# Lecture Notes: A Two-Helix Minibinder on a DUF6933 Domain

The target is a DUF6933 domain-containing protein from Xanthomonadales.

Target sequence: MTVVRCSQKLLKRLRQPSAPAEPAPHDNPLGEWCADIDFIDRQPFVLLMNAATGAVLVVPGRAADLKCLHIMAAEQLQFLFAACGVGGTLAEAELDAWRMPPTFTRNGNRSLVASMNQRKYEAWTQFACSRLTAFEVALRMLETPFSRRDLGRGFHFAADLLRARLLPSAKVIPLHAARGLH

Starting binder sequence: DAERRLRIFIASVIFHIKFFLKMQKENGDPDSEDGQEDLRQFLAWLITRIRRFLAFEAEEEERERRRRRRR

The predicted pose of the binder on its target:
Amino acid sequence: MTVVRCSQKLLKRLRQPSAPAEPAPHDNPLGEWCADIDFIDRQPFVLLMNAATGAVLVVPGRAADLKCLHIMAAEQLQFLFAACGVGGTLAEAELDAWRMPPTFTRNGNRSLVASMNQRKYEAWTQFACSRLTAFEVALRMLETPFSRRDLGRGFHFAADLLRARLLPSAKVIPLHAARGLH
Amino acid sequence: DAERRLRIFIASVIFHIKFFLKMQKENGDPDSEDGQEDLRQFLAWLITRIRRFLAFEAEEEERERRRRRRR
Repeated sequence: MTVVRCSQKLLKRLRQPSAPAEPAPHDNPLGEWCADIDFIDRQPFVLLMNAATGAVLVVPGRAADLKCLHIMAAEQLQFLFAACGVGGTLAEAELDAWRMPPTFTRNGNRSLVASMNQRKYEAWTQFACSRLTAFEVALRMLETPFSRRDLGRGFHFAADLLRARLLPSAKVIPLHAARGLH
Repeated sequence: DAERRLRIFIASVIFHIKFFLKMQKENGDPDSEDGQEDLRQFLAWLITRIRRFLAFEAEEEERERRRRRRR
């Protein structure tokens, strides 16, 4: 269901082949995710980044945690959706996809790898300079600007891209019953 | 600890400023409406990040002060 493109270090820790087979096409609303593992004070964490939106999940990365990676990801993503006002059928479809074990494969996209490294550094600095939980770091990263050429020019914010992708086209509901058509 | 956190925070600010400047080069005219919006968004975010760091350090100083009084 969900395709997760991993670093070699993470594939090894997931006990996956170094060159996994090319996965079937994804069918979840947000598409593919990238993943890597890093450490803060010798404690491992997994960073997950959605390729289409830059949304980030930060979950524990110990061996026992990796067995439940998809469950922890779904739980955190549900709270992130609530925090940025995302709900409805597409958001639930994304969560349902994460409640099933993902297909792990290799990340060979250099642009996505570079974006992952930037997002890992930001997460690390948040942990080093605060007492934030992993979820609170993920929340802050919804509003941390990032740039990727494949997403267009300028800065992007994951919260905005999540809303654009998961909410239906904005209903044009007049904020005032009479727009003052004088 | 405070000194170490400050060094890490300053490094992260410099990193983000360098990243913004690189993005400006790649996006063309900084004086355009798009360029001005990019700058506004970046500055708003940076100011918030600095304020949060300063608030955290103030809380850490107060926690340290309370620990000293209890000892």

The structures and binding effects described here all came from computation; none was measured.

## Helix 1 and the R153–F155 loop

**Round 1** combined three mutations on the binder's helix 2: D34E, D38A and Q41L. Together they were inferior by the score, so the starting design stayed the reference. D34 had packed on the target's R153 and formed a salt bridge with it, while E34 held no lasting contact. A38 packed on the target's F155, which D38 had only grazed. L41 moved from light contact with F155 and F157 to packing on H176. The lost charge pairing at R153 may have outweighed the added greasy contact, though the three changes cannot be separated.

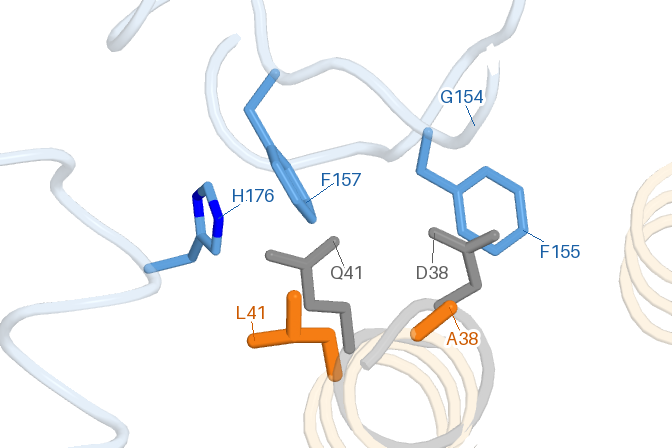
Close-up of Q41L and D38A, with the old side chains gray, the new ones orange, and the target's G154, F155, F157 and H176 blue. Dashes in these pictures mark polar contacts in a single prediction; some don't hold up in repeat predictions, and the text doesn't count them.

**Round 2** paired F19R, in the middle of helix 1, with D34E again. This pair was superior by the score, and both mutations entered the reference. F19 had packed on the target's Q118 and S147. R19 made only light contact with Q118, P145, F146 and S147. This time E34 kept both the packing and the salt bridge with R153 that D34 had made. An arginine may suit this partly polar surface better than a phenylalanine, but D34E came along too, so neither earns sole credit.

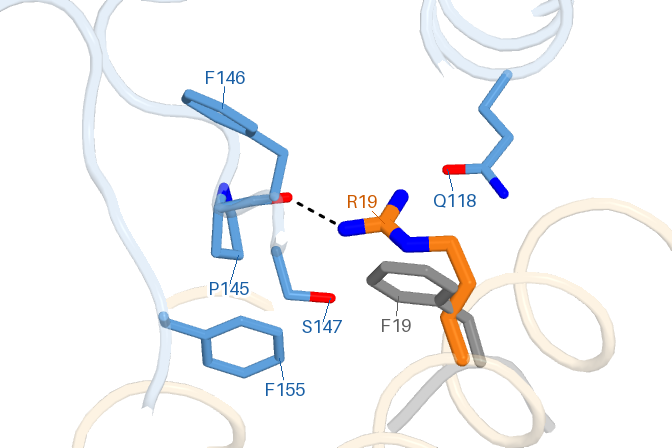
Close-up of F19R, with the target's Q118, P145, F146, S147 and F155.

**Round 3** made three mutations along helix 1: S12A, F20L and E26D. The set was superior to the reference by the score, and all three were carried forward. Each new residue kept its predecessor's partner: A12 packed on the target's T125, L20 on F155, and D26 held the salt bridge with R149. The differences lay elsewhere. N27 gained a side-chain hydrogen bond to the backbone of G154, F42 packed on P145, and R49 packed on Q126, while I8 lost its packing on T125. Smaller side chains may have let the helices settle closer, but that is only an inference.

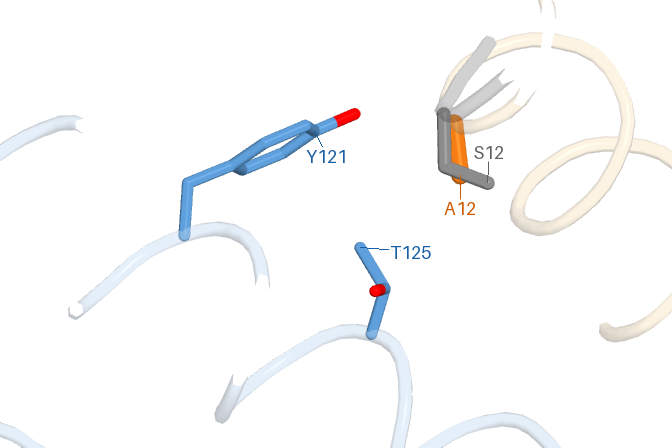
Close-up of S12A, with the target's Y121 and T125.

## The C129 patch and the W124 face

**Round 4** tested A12S on helix 1 with F56I on helix 2. The result was far inferior by the score, and the reference was unchanged. S12 still packed on T125, as A12 had. F56 had packed on the target's C129, S130 and R131, but I56 reached only S130. R5 and F9 gained packing on C129 and I8 on T125, while N27 lost its bond to G154, F42 its packing on P145, and R49 its hydrogen bond to T125. The smaller isoleucine probably covered less of the patch, though A12S may have contributed.

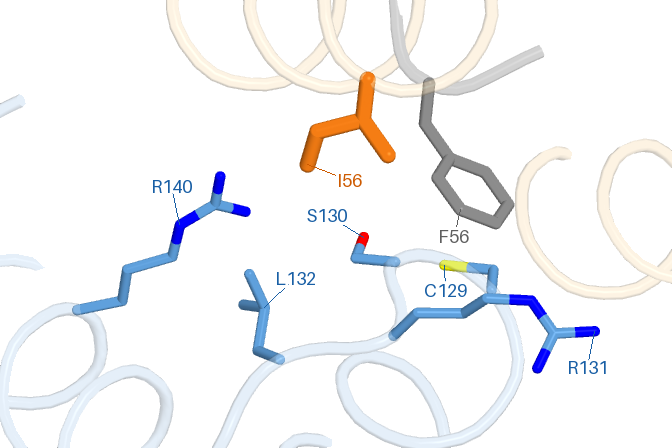
Close-up of F56I, with the target's C129, S130, R131, L132 and R140.

**Round 5** joined R19Y on helix 1 to F53L on helix 2. By the score it was inferior by a wide margin, and it was dropped. In the reference, R19's side chain hydrogen-bonded to the backbone of P145, and F53 packed on C129. With both changed, the model could not place the binder reliably, so there are no new contacts to compare. Tyrosine lacks arginine's positive charge and leucine lacks phenylalanine's ring; either loss could matter.

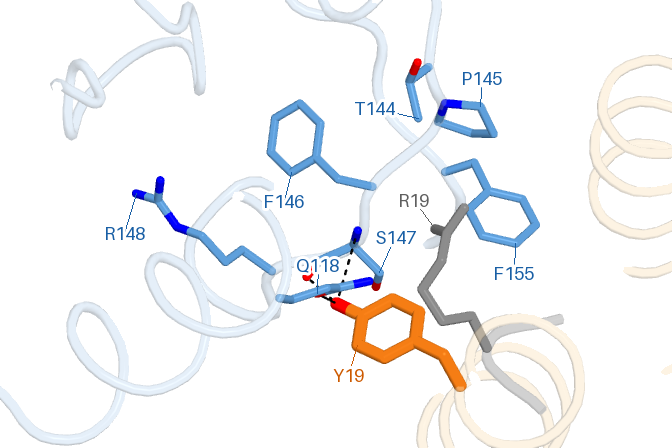
Close-up of R19Y, with the target's Q118, T144, P145, F146, S147, R148 and F155.

**Round 6** changed two helix 1 residues, I8L and H16F. The pair scored far inferior to the reference, which stood. I8 had packed on the target's W124, A128 and C129; L8 kept only W124. H16 had both packed on E122 and hydrogen-bonded to it, and F16 kept just the packing. Phenylalanine's side chain cannot hydrogen-bond to E122 as histidine's did, a likely part of the cost. F42 also lost P145, while F9 gained C129.

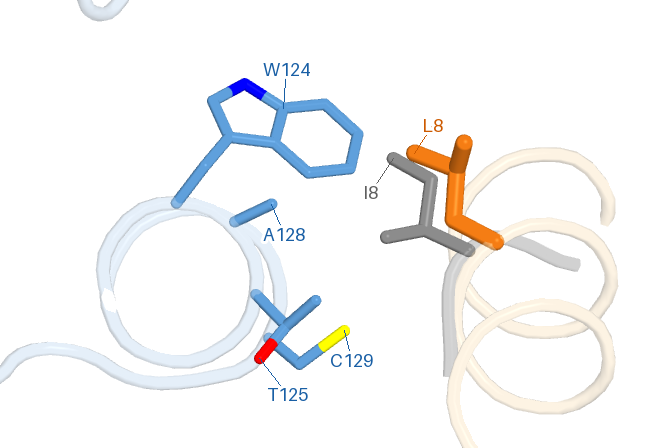
Close-up of I8L, with the target's W124, T125, A128 and C129.

## Helix 2 against P145 and F155

**Round 7** brought A11M on helix 1 together with E37R and F42M on helix 2. It was inferior by the score, and none of the three was kept. M42 packed on the target's P145 and F155 just as F42 had, and position 11 touched Y121 only lightly either way. E37 had made no lasting contact, whereas R37 sat near R153, an unfavorable pairing of like charges that may explain part of the drop. H16 and R49 lost their polar links to E122, and N27 its bond to G154. I8 gained packing on T125, and D38 on F155.

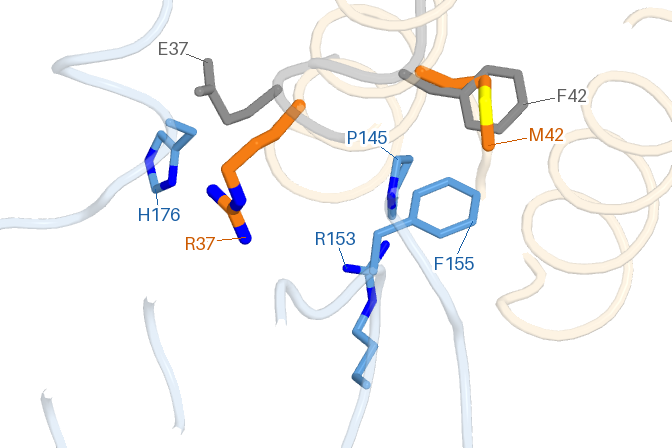
Close-up of F42M and E37R, with the target's P145, R153, F155 and H176.

**Round 8** put F9Y and D26E on helix 1. The score placed the pair below the reference: inferior, and set aside. Y9 packed on C129, which F9 had barely reached, and R5 packed there too. E26 lost the salt bridge that D26 had made with R149, and R49 lost Q126. The missing salt bridge is a plausible cause, yet glutamate had paired with R149 in the starting design, so length alone does not settle it.

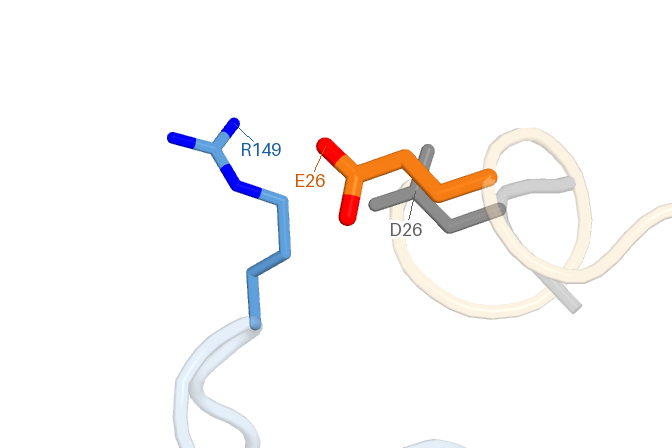
Close-up of D26E, with the target's R149.

**Round 9** tried R19F with Q24R, both on helix 1. The reference held, as this version was inferior by the score. F19 packed on the target's Q118, F146, S147 and F155 but gave up R19's hydrogen bond to the P145 backbone. Position 24 had no lasting contact before or after. E34 regained its salt bridge with R153, while N27 lost G154, F42 lost P145 and R49 lost Q126. Phenylalanine cannot replace arginine's polar link, which may have counted for more than its extra packing.

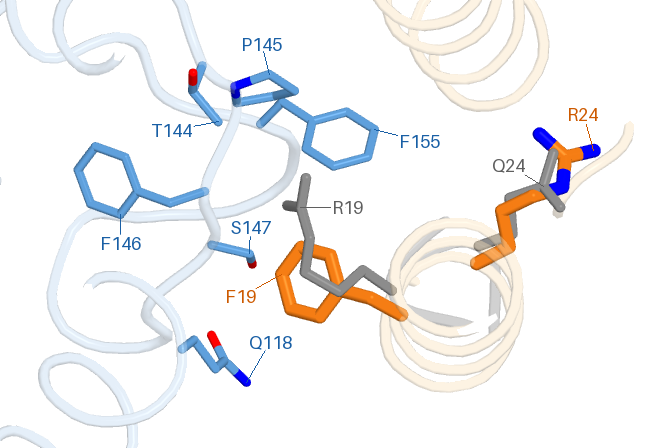
Close-up of R19F and Q24R, with the target's Q118, T144, P145, F146, S147 and F155.

**Round 10** altered three helix 2 positions: Q41D, F42V and R52E. The combination was far inferior by the score and went no further. V42 kept F42's packing on P145 and F155, but D41 only brushed F157, where Q41 had packed. R52 had packed on the target's R140 despite the like charge; E52 formed a salt bridge with it instead. Meanwhile H16 lost its hydrogen bond to E122, and R49 lost both its salt bridge with E122 and its bond to T125, ending near R140. The new salt bridge perhaps could not repay those losses.

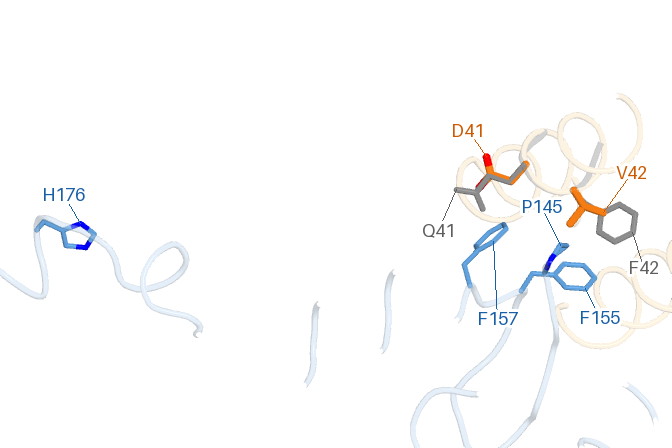
Close-up of F42V and Q41D, with the target's P145, F155, F157 and H176.

## The R153 end of the interface

**Round 11** set N27E at the end of helix 1 beside D38S and Q41E on helix 2. It too was inferior by the score, leaving the reference in place. E27 kept N27's packing on R153 and bond to the G154 backbone, then added a salt bridge with R153 and a hydrogen bond from its own backbone to R153. S38 exchanged D38's salt bridge with R153 for a hydrogen bond to the F155 backbone. E41 still packed on F157 and gained a hydrogen bond to H176. These contacts do not explain the lower score.

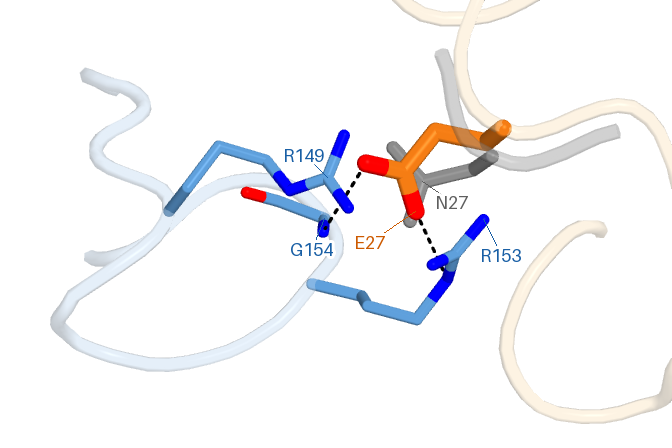
Close-up of N27E, with the target's R149, R153 and G154.

**Round 12** combined E34L with F53L on helix 2. The outcome was far inferior by the score, and neither mutation survived. E34 had only skimmed R153, while F53 had packed on C129. No dependable placement of the variant emerged, so its contacts cannot be read. F53L also featured in round 5, which hints that the lost aromatic ring matters, though each time it had a partner.

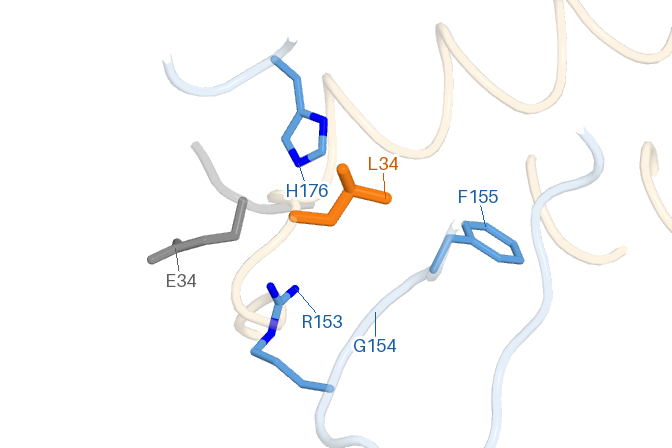
Close-up of E34L, with the variant laid onto the reference's pose, and the target's R153, G154, F155 and H176.

**Round 13** placed E34R and F42M on helix 2. This pair was inferior by the score, so the reference remained. R34's side chain hydrogen-bonded to the backbone of R153, and M42 again matched F42's packing on P145 and F155. D38 gained a hydrogen bond to the F155 backbone and packing on F155, and W45 packed on E122. Against that, N27 lost both R153 and G154, and R49 lost Q126. Bringing a positive side chain toward the positive R153 may have been unfavorable.

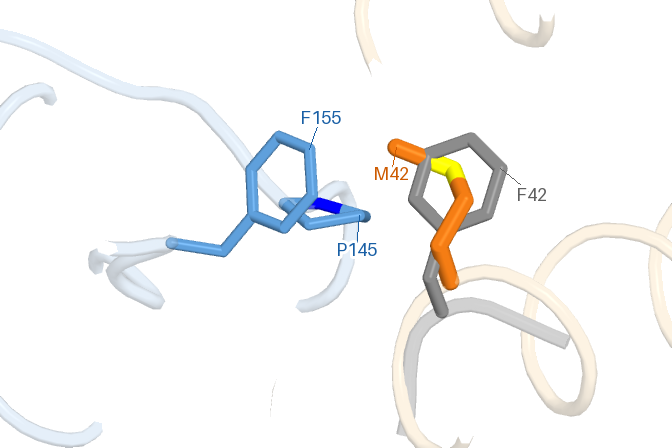
Close-up of F42M, with the target's P145 and F155.

## Both helices, from W124 to F155

**Round 14** tested I8W on helix 1 with E60D on helix 2. By the score the pair was far inferior, and it was discarded. I8 had packed on W124, A128 and C129, and E60 had formed a salt bridge with R131. The variant had no trustworthy modelled placement. Tryptophan may simply be too bulky for I8's site, but the shorter D60 could also have hurt.

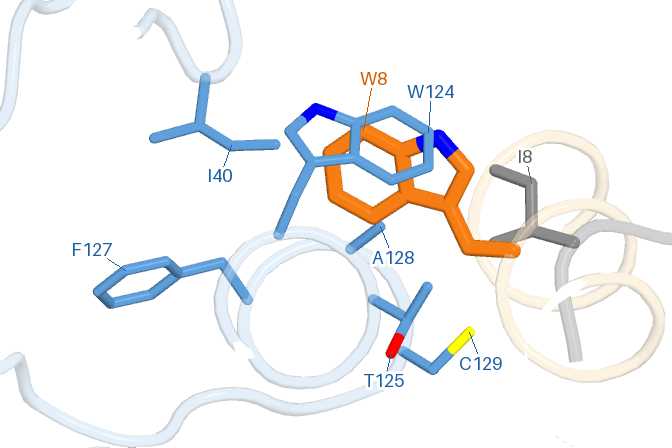
Close-up of I8W, with the variant laid onto the reference's pose, and the target's I40, W124, T125, F127, A128 and C129.

**Round 15** introduced L20G on helix 1 with F53D and R63I on helix 2. Its score was far inferior, and the reference carried on. G20 lost L20's packing on F155, and I63 lost R63's packing on R131. D53 swapped F53's packing on C129 for a salt bridge with R140. H16 lost its bond to E122 and D26 its salt bridge with R149; M23 traded G154 for F146, R5 gained C129, and I8 gained T125. Glycine has no side chain to cover F155, one likely cost among several.

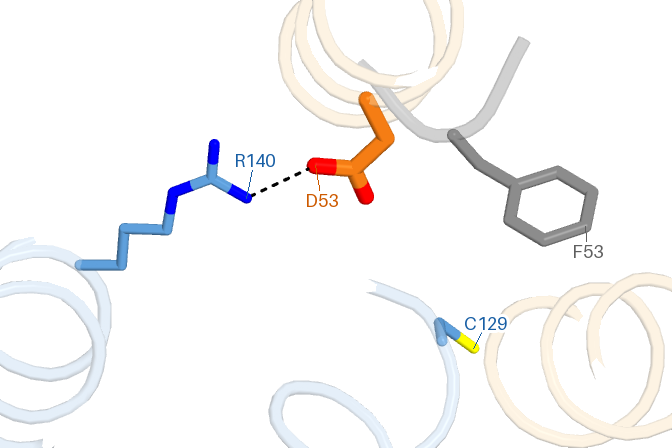
Close-up of F53D, with the target's C129 and R140.

**Round 16** paired R19K on helix 1 with Q41E on helix 2. The score was far inferior to that of the reference, so both were rejected. K19 touched Q118 and S147 only lightly, without R19's bond to the P145 backbone. E41 lost Q41's packing on F157, and N27 lost G154. Since lysine is also positive, charge alone probably does not account for arginine's role.

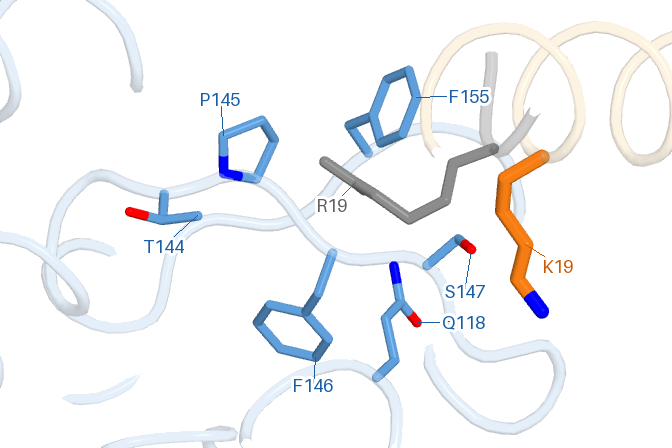
Close-up of R19K, with the target's Q118, T144, P145, F146, S147 and F155.

**Round 17** joined D38I and F42W on helix 2. The pair proved inferior by the score, and the reference kept its place. I38 packed on F155 but lost D38's salt bridge with R153. W42 packed on P145 and F155, as F42 had. R19 lost its bond to P145, and I8 gained T125. An uncharged isoleucine cannot pair with R153, which may account for some of the drop.

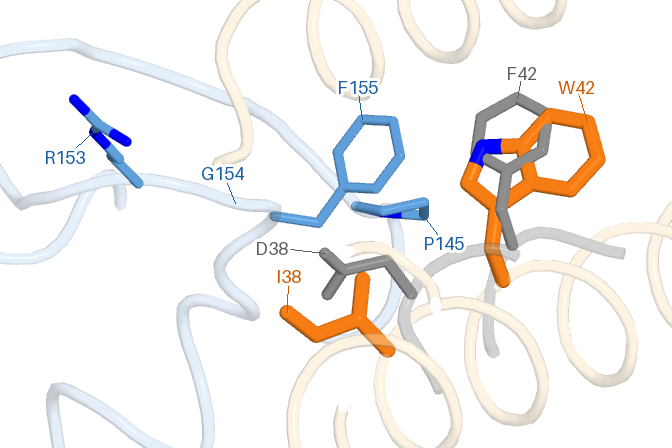
Close-up of F42W and D38I, with the target's P145, R153, G154 and F155.

**Round 18** replaced two arginines on helix 2, R49S and R52Q. It was far inferior by the score, and the reference stood. R49 had linked to E122 by a salt bridge and to T125 by a hydrogen bond, and had packed on Q126; R52 had packed on R140. The model found no reliable placement for the variant. Uncharged serine cannot form a salt bridge with E122, a probable part of the loss.

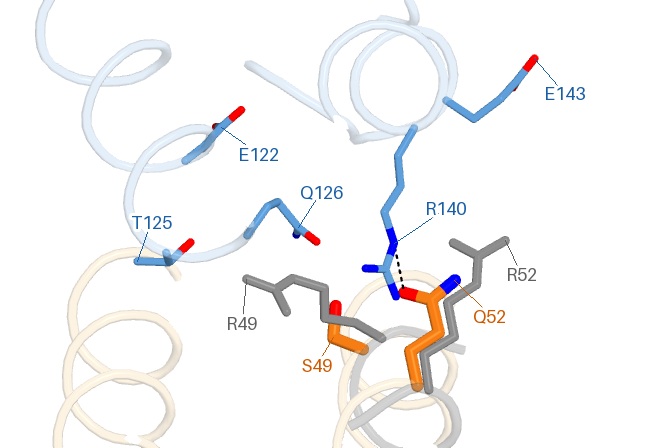
Close-up of R52Q and R49S, with the target's E122, T125, Q126, R140 and E143.

The overall best was therefore the design from round 3, carrying S12A, F19R, F20L, E26D and D34E. It was far superior to the start by the score, with a confidently modelled interface.

Final binder sequence: DAERRLRIFIAAVIFHIKRLLKMQKDNGDPDSEEGQEDLRQFLAWLITRIRRFLAFEAEEEERERRRRRRR

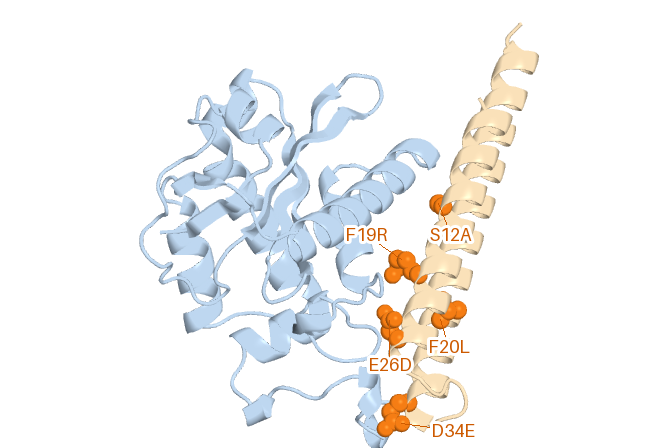
The whole final complex, with the target pale blue, the binder pale orange, and the side chains that differ from the start shown as orange spheres.

## What this target wants from a binder

The predictions favor a greasy patch flanked by well-placed charges. Against W124, A128 and C129, they favor isoleucine at position 8; leucine and tryptophan each appeared in far inferior pairs. Near C129, phenylalanine is favored at 53 and 56, since leucine or aspartate at 53 and isoleucine at 56 all accompanied large drops. Facing F155, leucine at 20 did well and glycine did not. Phenylalanine at 42 outlasted methionine, valine and tryptophan, although all of them kept its contacts, so the reason remains open.

Among polar positions, the predictions favor arginine at 19 near P145, over phenylalanine, tyrosine and lysine. They also favor histidine at 16 and arginine at 49, both facing E122. Acidic residues suit the arginines of the target: aspartate at 26 for R149, aspartate at 38 for R153, and glutamate at 60 for R131. Arginine at 52 is a caution against simple charge rules: it sits near R140, yet glutamate and glutamine there both came with far inferior scores.

What to avoid, then, is trimming the aromatics near C129, placing new positive charges near R153, or giving up the links to E122. An added contact is no guarantee either, as N27E showed in its combination. Nearly every lesson comes from mutations made together, so each is a lead to test singly, not a settled rule.